A tyrosine stood at the centre of the binding site on the HPr-rel-A system PqqD family peptide chaperone from Nitrosomonas sp. It projected from a strand, with a tryptophan nearby on one side and a pair of helices on the other. The starting design against this site was an 88-residue minibinder.

Target sequence: MVEGFYPTQAHYSSFVEECWKTLNYGSLIIEEWDGEFTVFQPDAGKTHYLNEMSVQILIYIENNAPAALSTADICDYLVKKFQLQTDTAFPKQINKTLRRFDELGLVKQIS

Starting binder sequence: MEKITIKEFAKELKKVFGEDDGNPFILFRIDKDKLEDKLEKSKKVPAENKEEFFKALKKLIEAIEKGADKEKEKELMIEIRDILKKNQ

Predicted complex (target, then binder):
Amino acid sequence: MVEGFYPTQAHYSSFVEECWKTLNYGSLIIEEWDGEFTVFQPDAGKTHYLNEMSVQILIYIENNAPAALSTADICDYLVKKFQLQTDTAFPKQINKTLRRFDELGLVKQIS
Amino acid sequence: MEKITIKEFAKELKKVFGEDDGNPFILFRIDKDKLEDKLEKSKKVPAENKEEFFKALKKLIEAIEKGADKEKEKELMIEIRDILKKNQ
Repeated sequence: MVEGFYPTQAHYSSFVEECWKTLNYGSLIIEEWDGEFTVFQPDAGKTHYLNEMSVQILIYIENNAPAALSTADICDYLVKKFQLQTDTAFPKQINKTLRRFDELGLVKQIS
Repeated sequence: MEKITIKEFAKELKKVFGEDDGNPFILFRIDKDKLEDKLEKSKKVPAENKEEFFKALKKLIEAIEKGADKEKEKELMIEIRDILKKNQ
């Protein structure tokens, strides 16, 4: 049953199978710069300059450990937190970002 | 002291290294192990300024790794921007 949700609810439902956990979150050195962030990964020797949504994705996934979160779960959270108006491109962009974070060793896909 | 945003700083570094992740969530990335080679190949920083630029950037990365002194990190970002302005 769909309770009063948006015309685009169906494309979130296609992202319920891909689930994510953070990787080595406790070792990251994270600094905020007026709403944007530097993130140092000691294990990889890499520094990332990330926007606020990126860091909030990492925080949200970590805060739900040990349970993994789906791409759809993450999208729902971001829409609510940032009061976004979204279309079919948004969950695709979030999923693409999560796959990129997996490549960088910030998250891993569990399913 | 002069204000510098991380977004503006990352944009300037993208110009030097020609790198763009294409992802709006990732503003810029620095791979410490590849930094010297990428700078050597860059045509955006004159050869006479590359050593100064590299030393300042290395200090910034080391300061970020420690995460303890944002004022030092800001000063280094301003120093790097000023080095780049010599060539703009």

The structures were computed, and every verdict on binding came from a prediction about the interface, not from a measurement.

The binder's single strand ran alongside the target strand bearing that tyrosine, Tyr49, and paired with it through backbone hydrogen bonds. The preceding loop placed binder Phe25 and Ile26 against the target's helices, while the binder's own helices covered target Trp33, Thr38 and Phe40. Each trial altered the baseline, meaning the best design up to that point, and was judged against it.

Trial 1 combined Lys7→Ser in the first helix with Phe25→Tyr and Ile26→Val in the loop, and was predicted to weaken binding. Binder Lys7 had lain against target Glu36, Phe25 among target Met53, Ser54, Ile94 and Thr97, and Ile26 against target Leu50, Arg100 and Phe101. The variant could not be placed reliably on the target, so its new contacts were unknown. An added hydroxyl and a shorter side chain may have suited this largely nonpolar patch poorly, but no one change could be blamed. The baseline stood.

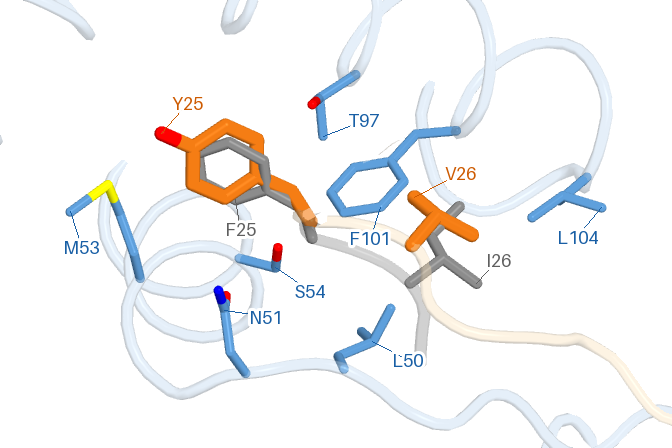
Phe25→Tyr and Ile26→Val near target Leu50, Met53, Thr97 and Phe101, with old side chains in gray, new ones in orange and target residues in blue. In every panel, a dashed line is a polar contact in that particular model; the text goes by what most predictions agree on, which may be fewer bonds.

In trial 2, Arg29→Thr on the binder's strand was predicted to strengthen binding greatly. The arginine had touched target His48 and Leu104, but it also brought a positive charge close to target Arg100. Threonine removed that pairing, rested against target Lys46 and His48, and hydrogen-bonded to the histidine. Relief of repulsion and a short polar side chain well suited to a strand probably both helped. Thr29 entered the baseline.

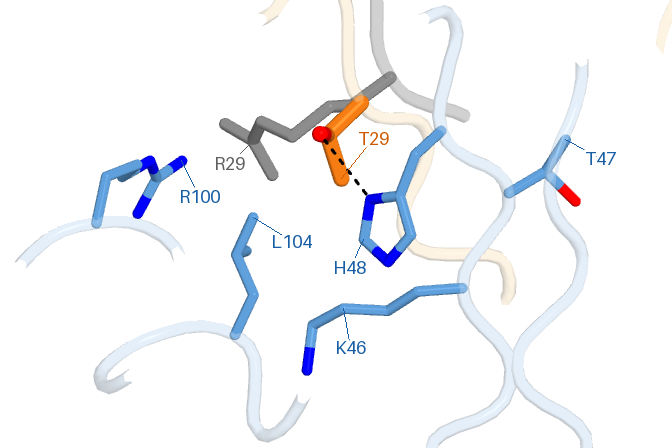
Arg29→Thr with target Lys46, His48, Arg100 and Leu104.

Trial 3 paired Ile6→Met in the first helix with Ile64→Ala in the third, and the predicted effect was negative. Methionine stayed against target Trp33 and Tyr49, trading Glu36 for Thr38. Alanine lost the isoleucine's hold on target Thr38 and Thr47 and only grazed Glu31. The missing nonpolar bulk was a plausible cause, although the methionine could have contributed. Neither change was kept.

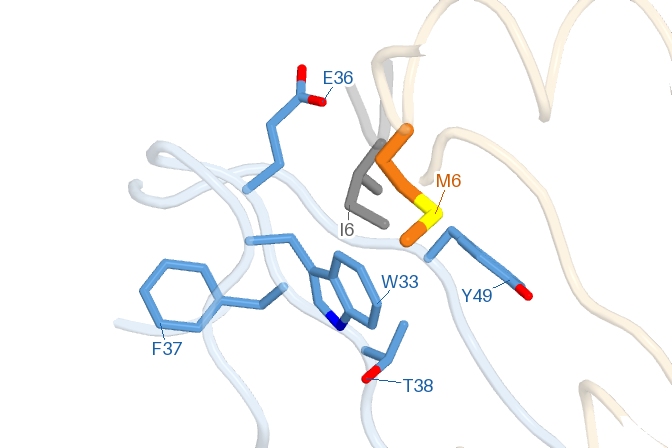
Ile6→Met with target Trp33, Glu36, Thr38 and Tyr49.

Ala68→Gly, Lys70→Ala and Glu73→Tyr, in and just before the fourth helix, made up trial 4 and were predicted to weaken binding severely. Alanine and tyrosine both maintained contact with target Trp33, but the hydrogen bond from binder Lys70 to the backbone of target Glu32 disappeared. The glycine formed a backbone hydrogen bond to target Glu31, and the tyrosine removed a negative charge near that same glutamate. With apparent gains set against the loss, the contacts did not account for so large a decline. The set was discarded.

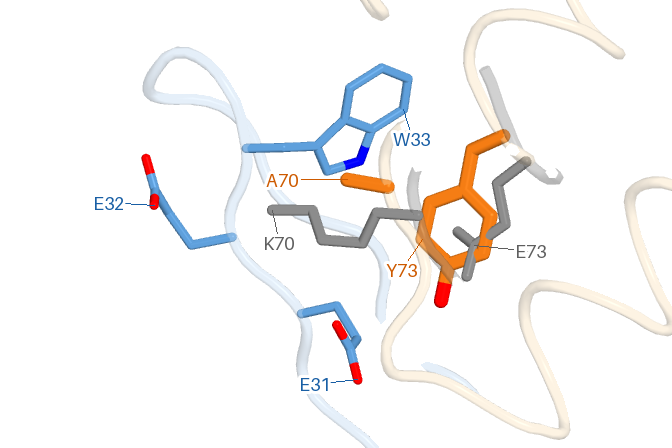
Glu73→Tyr and Lys70→Ala beside target Glu31, Glu32 and Trp33.

Trial 5 changed consecutive residues where the loop entered the strand: Ile26→Val, Leu27→Asp and Phe28→Asn. The predicted effect was strongly negative. Valine no longer reached target Arg100, aspartate lost target Leu50, and neighbouring binder Phe25 gave up its backbone pairing with target Asn51. Positions 27 and 28 still paired with the backbone of target Tyr49. Placing polar groups where hydrophobic side chains had covered the target probably carried a cost, and the baseline was retained.

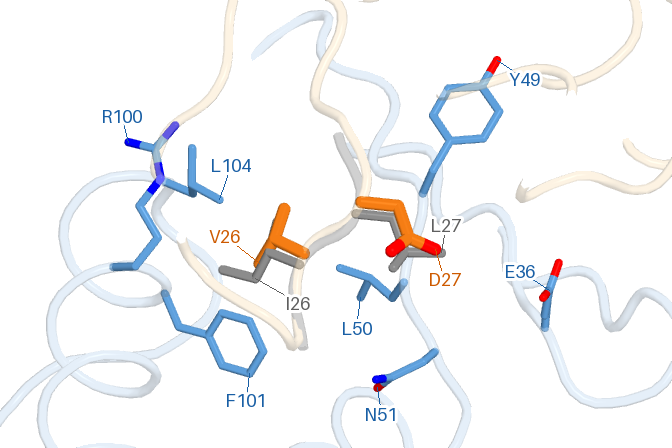
Ile26→Val and Leu27→Asp among target Tyr49, Leu50, Arg100 and Phe101.

Trial 6 tested Leu27→Val alone, which was predicted to weaken binding. Valine preserved the backbone pairing and contact with target Tyr49 but fell short of Leu50, and binder Phe25 lost some contact with target Ser54. Hydrophobic character alone was apparently insufficient here without the reach of leucine, so Leu27 stayed.

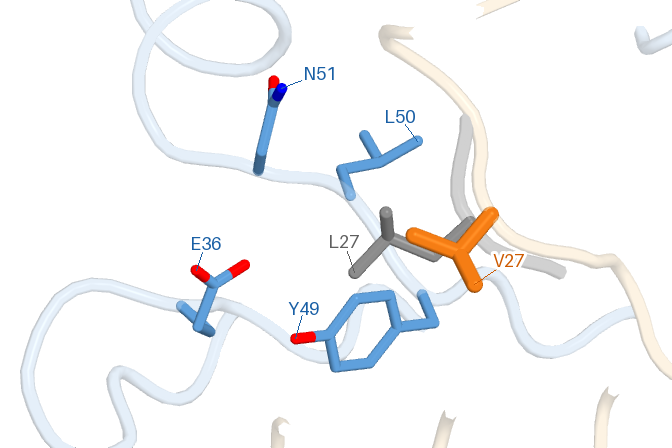
Leu27→Val beside target Tyr49, Leu50 and Asn51.

For Ile61→Asn in the third helix, trial 7, the predicted effect was positive. The isoleucine had merely brushed target Thr47, and the asparagine lay just as lightly against Tyr49. The new contacts arose in the binder's first helix, where Ile6 gained a backbone hydrogen bond to target Glu36 and touched Phe37, while Leu13 reached Tyr49. The benefit may therefore have come indirectly, from a small shift in how the helices sat. Asn61 was carried forward.

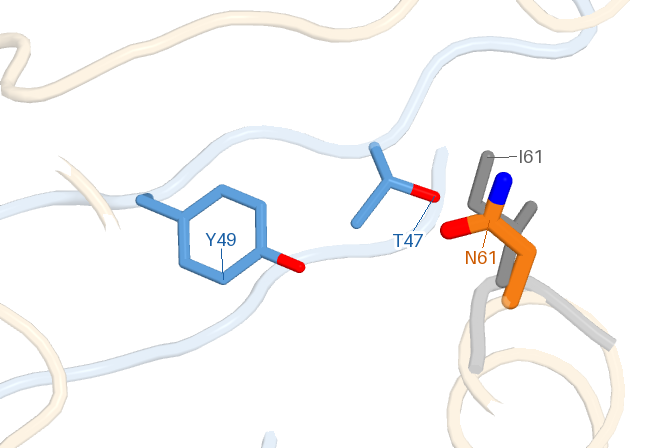
Ile61→Asn near target Thr47 and Tyr49.

Trial 8, Ile78→Asn in the fourth helix, left predicted binding about the same. Neither side chain made lasting contact with the target, and the loss of contact between binder Ile6 and target Phe37 had no evident cost. The change was not adopted.

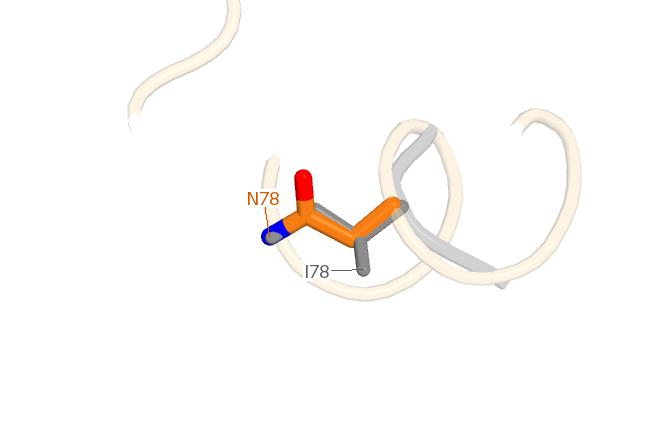
Ile78→Asn, with no target residue close enough to be drawn.

The predicted effect of Asn23→Asp in trial 9 was likewise neutral. In this loop position the similarly shaped aspartate preserved the hydrogen bond to target Thr97, which binder Ile26 now also touched. The added charge brought no clear advantage, and the baseline kept its asparagine.

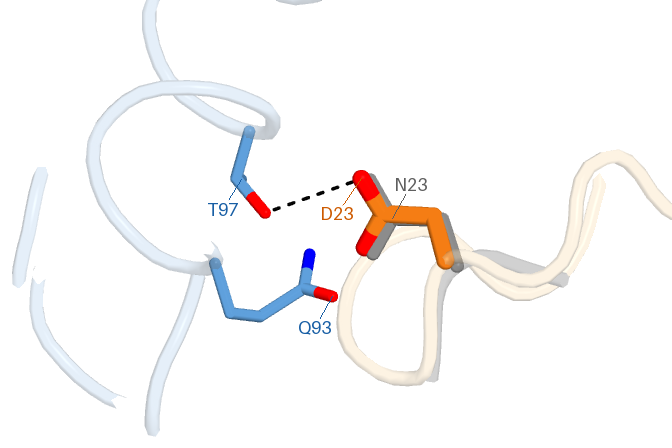
Asn23→Asp near target Gln93 and Thr97.

Trial 10 brought together Glu12→Leu in the first helix, Gly22→Asp in the loop and Phe28→Leu in the strand, and was predicted to strengthen binding. Positions 12 and 22 had no persistent target contact before or after. Leu28 paired with target Tyr49 and lay against it as phenylalanine had, so an aromatic ring seemed unnecessary. Binder Ile26 gained contact with target Thr97, while Asn23 lost its hydrogen bond there and the first helix lost some contacts. These shifts did not clearly explain the improvement, and all three changes joined the baseline together.

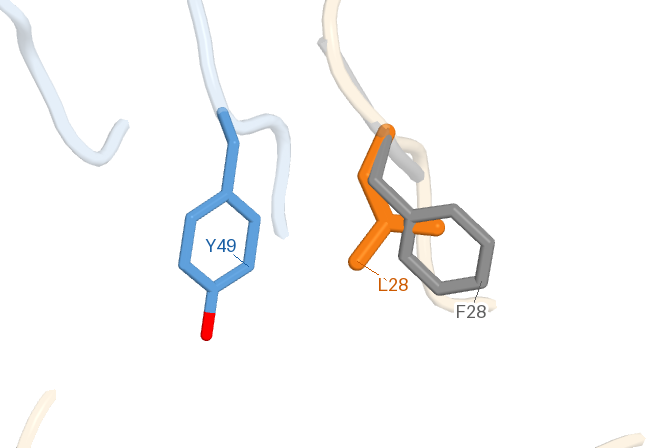
Phe28→Leu against target Tyr49.

In trial 11, Asn23→Asp returned alongside Glu73→Gln, and the predicted effect was positive. Asp23 only skimmed target Gln93 and Lys96. Glutamine removed the negative charge beside target Glu31, settled against both Glu31 and Trp33, and hydrogen-bonded to Thr38. Binder Lys70 also came against Glu31. Since Asp23 alone had been neutral on an earlier baseline, the glutamine was the likelier source of the gain. Tyrosine had also removed the charge, in a set that fared badly, so the amide's size and hydrogen bond may have mattered too. Both changes were kept.

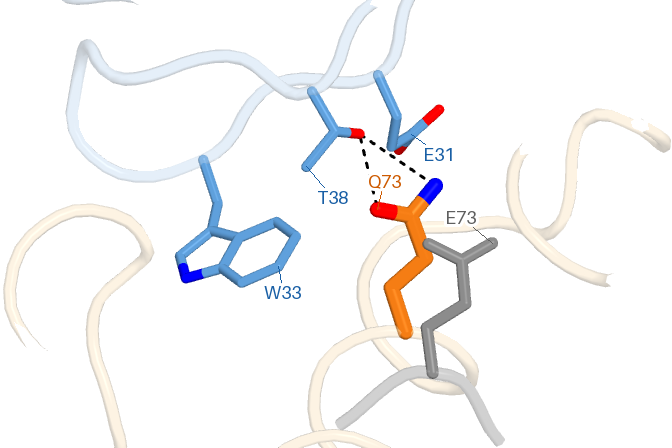
Glu73→Gln with target Glu31, Trp33 and Thr38.

Leu27→Ile in the strand and Gly67→Ile in the loop after the third helix, tested in trial 12, were predicted to weaken binding. Ile67 made fuller contact with target Ile29 than glycine had, but Ile27 lost target Leu50, just as aspartate and valine had done. That recurring loss suggested a need for leucine's particular shape, though replacing a flexible loop glycine may also have been costly. The pair was set aside.

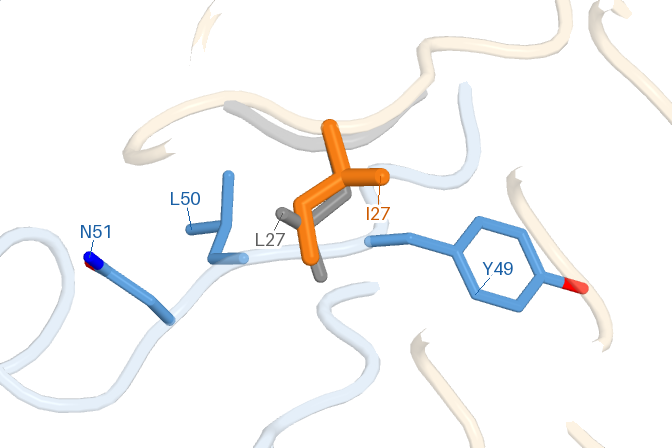
Leu27→Ile beside target Tyr49, Leu50 and Asn51.

Trial 13 made the changes Ile64→Val and Asp69→Thr, with a negative predicted effect. Where isoleucine had rested on target Thr38 and Thr47, valine made only glancing contact with Ile29, Phe40 and Thr47. In the adjoining loop, Thr69 lost the aspartate's slight touch on target Glu31. As with alanine earlier, a smaller residue at position 64 seemed to underfill its space, though again it was not tested alone. The baseline remained.

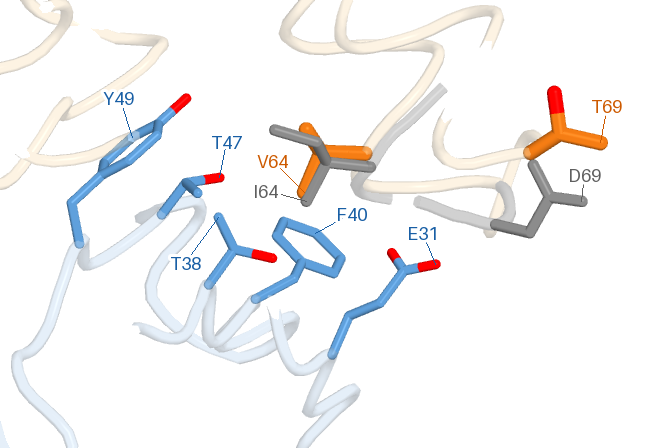
Ile64→Val and Asp69→Thr near target Glu31, Thr38, Phe40 and Thr47.

Trial 14 combined Asp21→Glu in the loop, Glu65→Lys in the third helix and Met77→Gln in the fourth, and was predicted to weaken binding sharply. Position 21 stayed clear of the target, and Lys65 lay against target Phe40 as the glutamate had. Gln77 largely withdrew from target Trp33, and binder Ile64 lost target Thr38. A polar amide was probably a poorer cover for the tryptophan ring than methionine, although the charge reversal at position 65 could have shared the blame. None was retained.

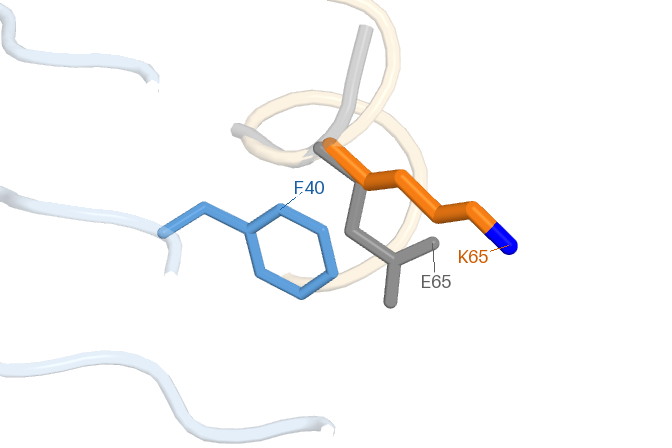
Glu65→Lys beside target Phe40.

For Leu28→Ile, Asn61→His and Gln73→Arg in trial 15, the predicted effect was negative. Ile28 maintained the contacts with target Tyr49, and His61 added a hydrogen bond to that tyrosine and contact with Thr47. Arg73 formed a salt bridge with target Glu31, as did binder Lys70 with Glu32, but the arginine surrendered glutamine's contacts with Trp33 and Thr38. Exposed salt bridges often contribute little and may not have repaid that loss. The baseline was unchanged.

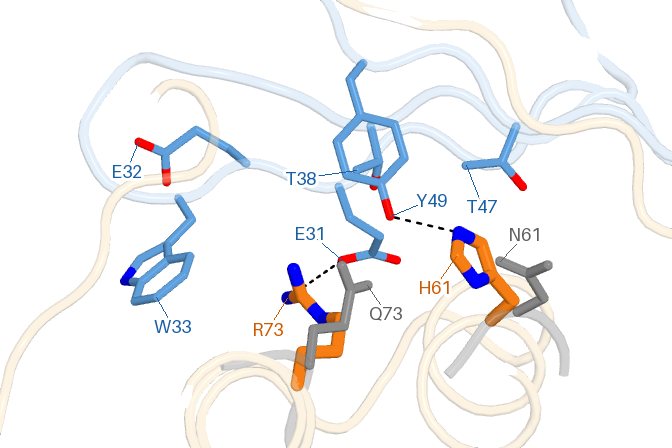
Gln73→Arg and Asn61→His with target Glu31, Trp33, Thr38, Thr47 and Tyr49.

Trial 16 tested Asp21→Glu by itself and made no appreciable difference to predicted binding. The longer side chain just reached target Lys96 and was not kept. Its neutrality suggested that the decline in trial 14 came from position 65, position 77 or both.

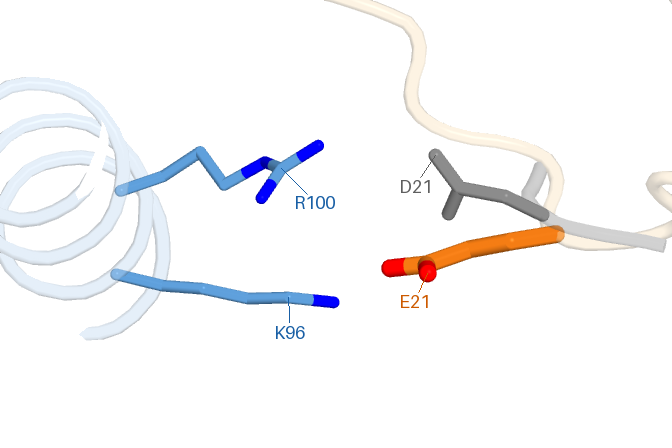
Asp21→Glu near target Lys96 and Arg100.

The best design was thus the one from trial 11, carrying Glu12→Leu, Gly22→Asp, Asn23→Asp, Phe28→Leu, Arg29→Thr, Ile61→Asn and Glu73→Gln. Its interface was modelled with confidence, and it was predicted to bind far more strongly than the starting design.

Final binder sequence: MEKITIKEFAKLLKKVFGEDDDDPFILLTIDKDKLEDKLEKSKKVPAENKEEFFKALKKLNEAIEKGADKEKQKELMIEIRDILKKNQ

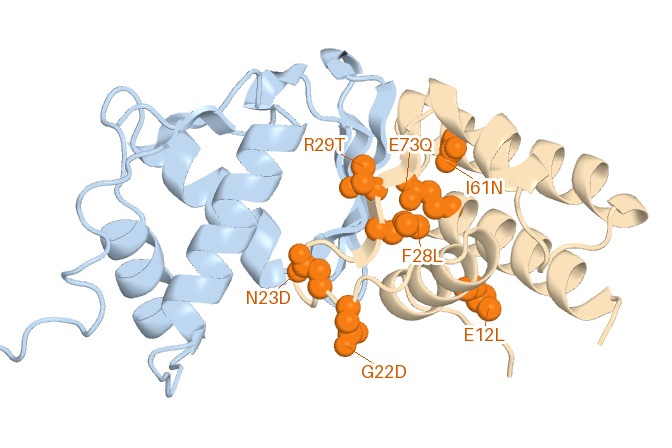
The final complex, with the target in pale blue, the binder in pale orange and side chains that differ from the start as orange spheres.

The predictions favored a binder that paired its backbone along target Gly45 to Asn51 and covered the surfaces on either side with well-fitting nonpolar groups. Toward the target's helices, that meant retaining Phe25 and Ile26, with leucine at position 27 to reach target Leu50. Around target Tyr49 and Trp33, the preferred design used Ile6, Leu28, Ile30 and Met77, with a full-sized isoleucine at position 64 against target Thr38 and Thr47. Neutral polar side chains were favored near the target's charges: threonine at position 29 to bond with target His48, and glutamine at position 73 to bond with target Thr38 while touching Trp33. Asparagine was preferred to isoleucine at position 61, on the rim. The predictions argued against like charges facing target Arg100 or Glu31 and against smaller or more polar residues at the main hydrophobic contacts, although much of that evidence came from changes made in groups.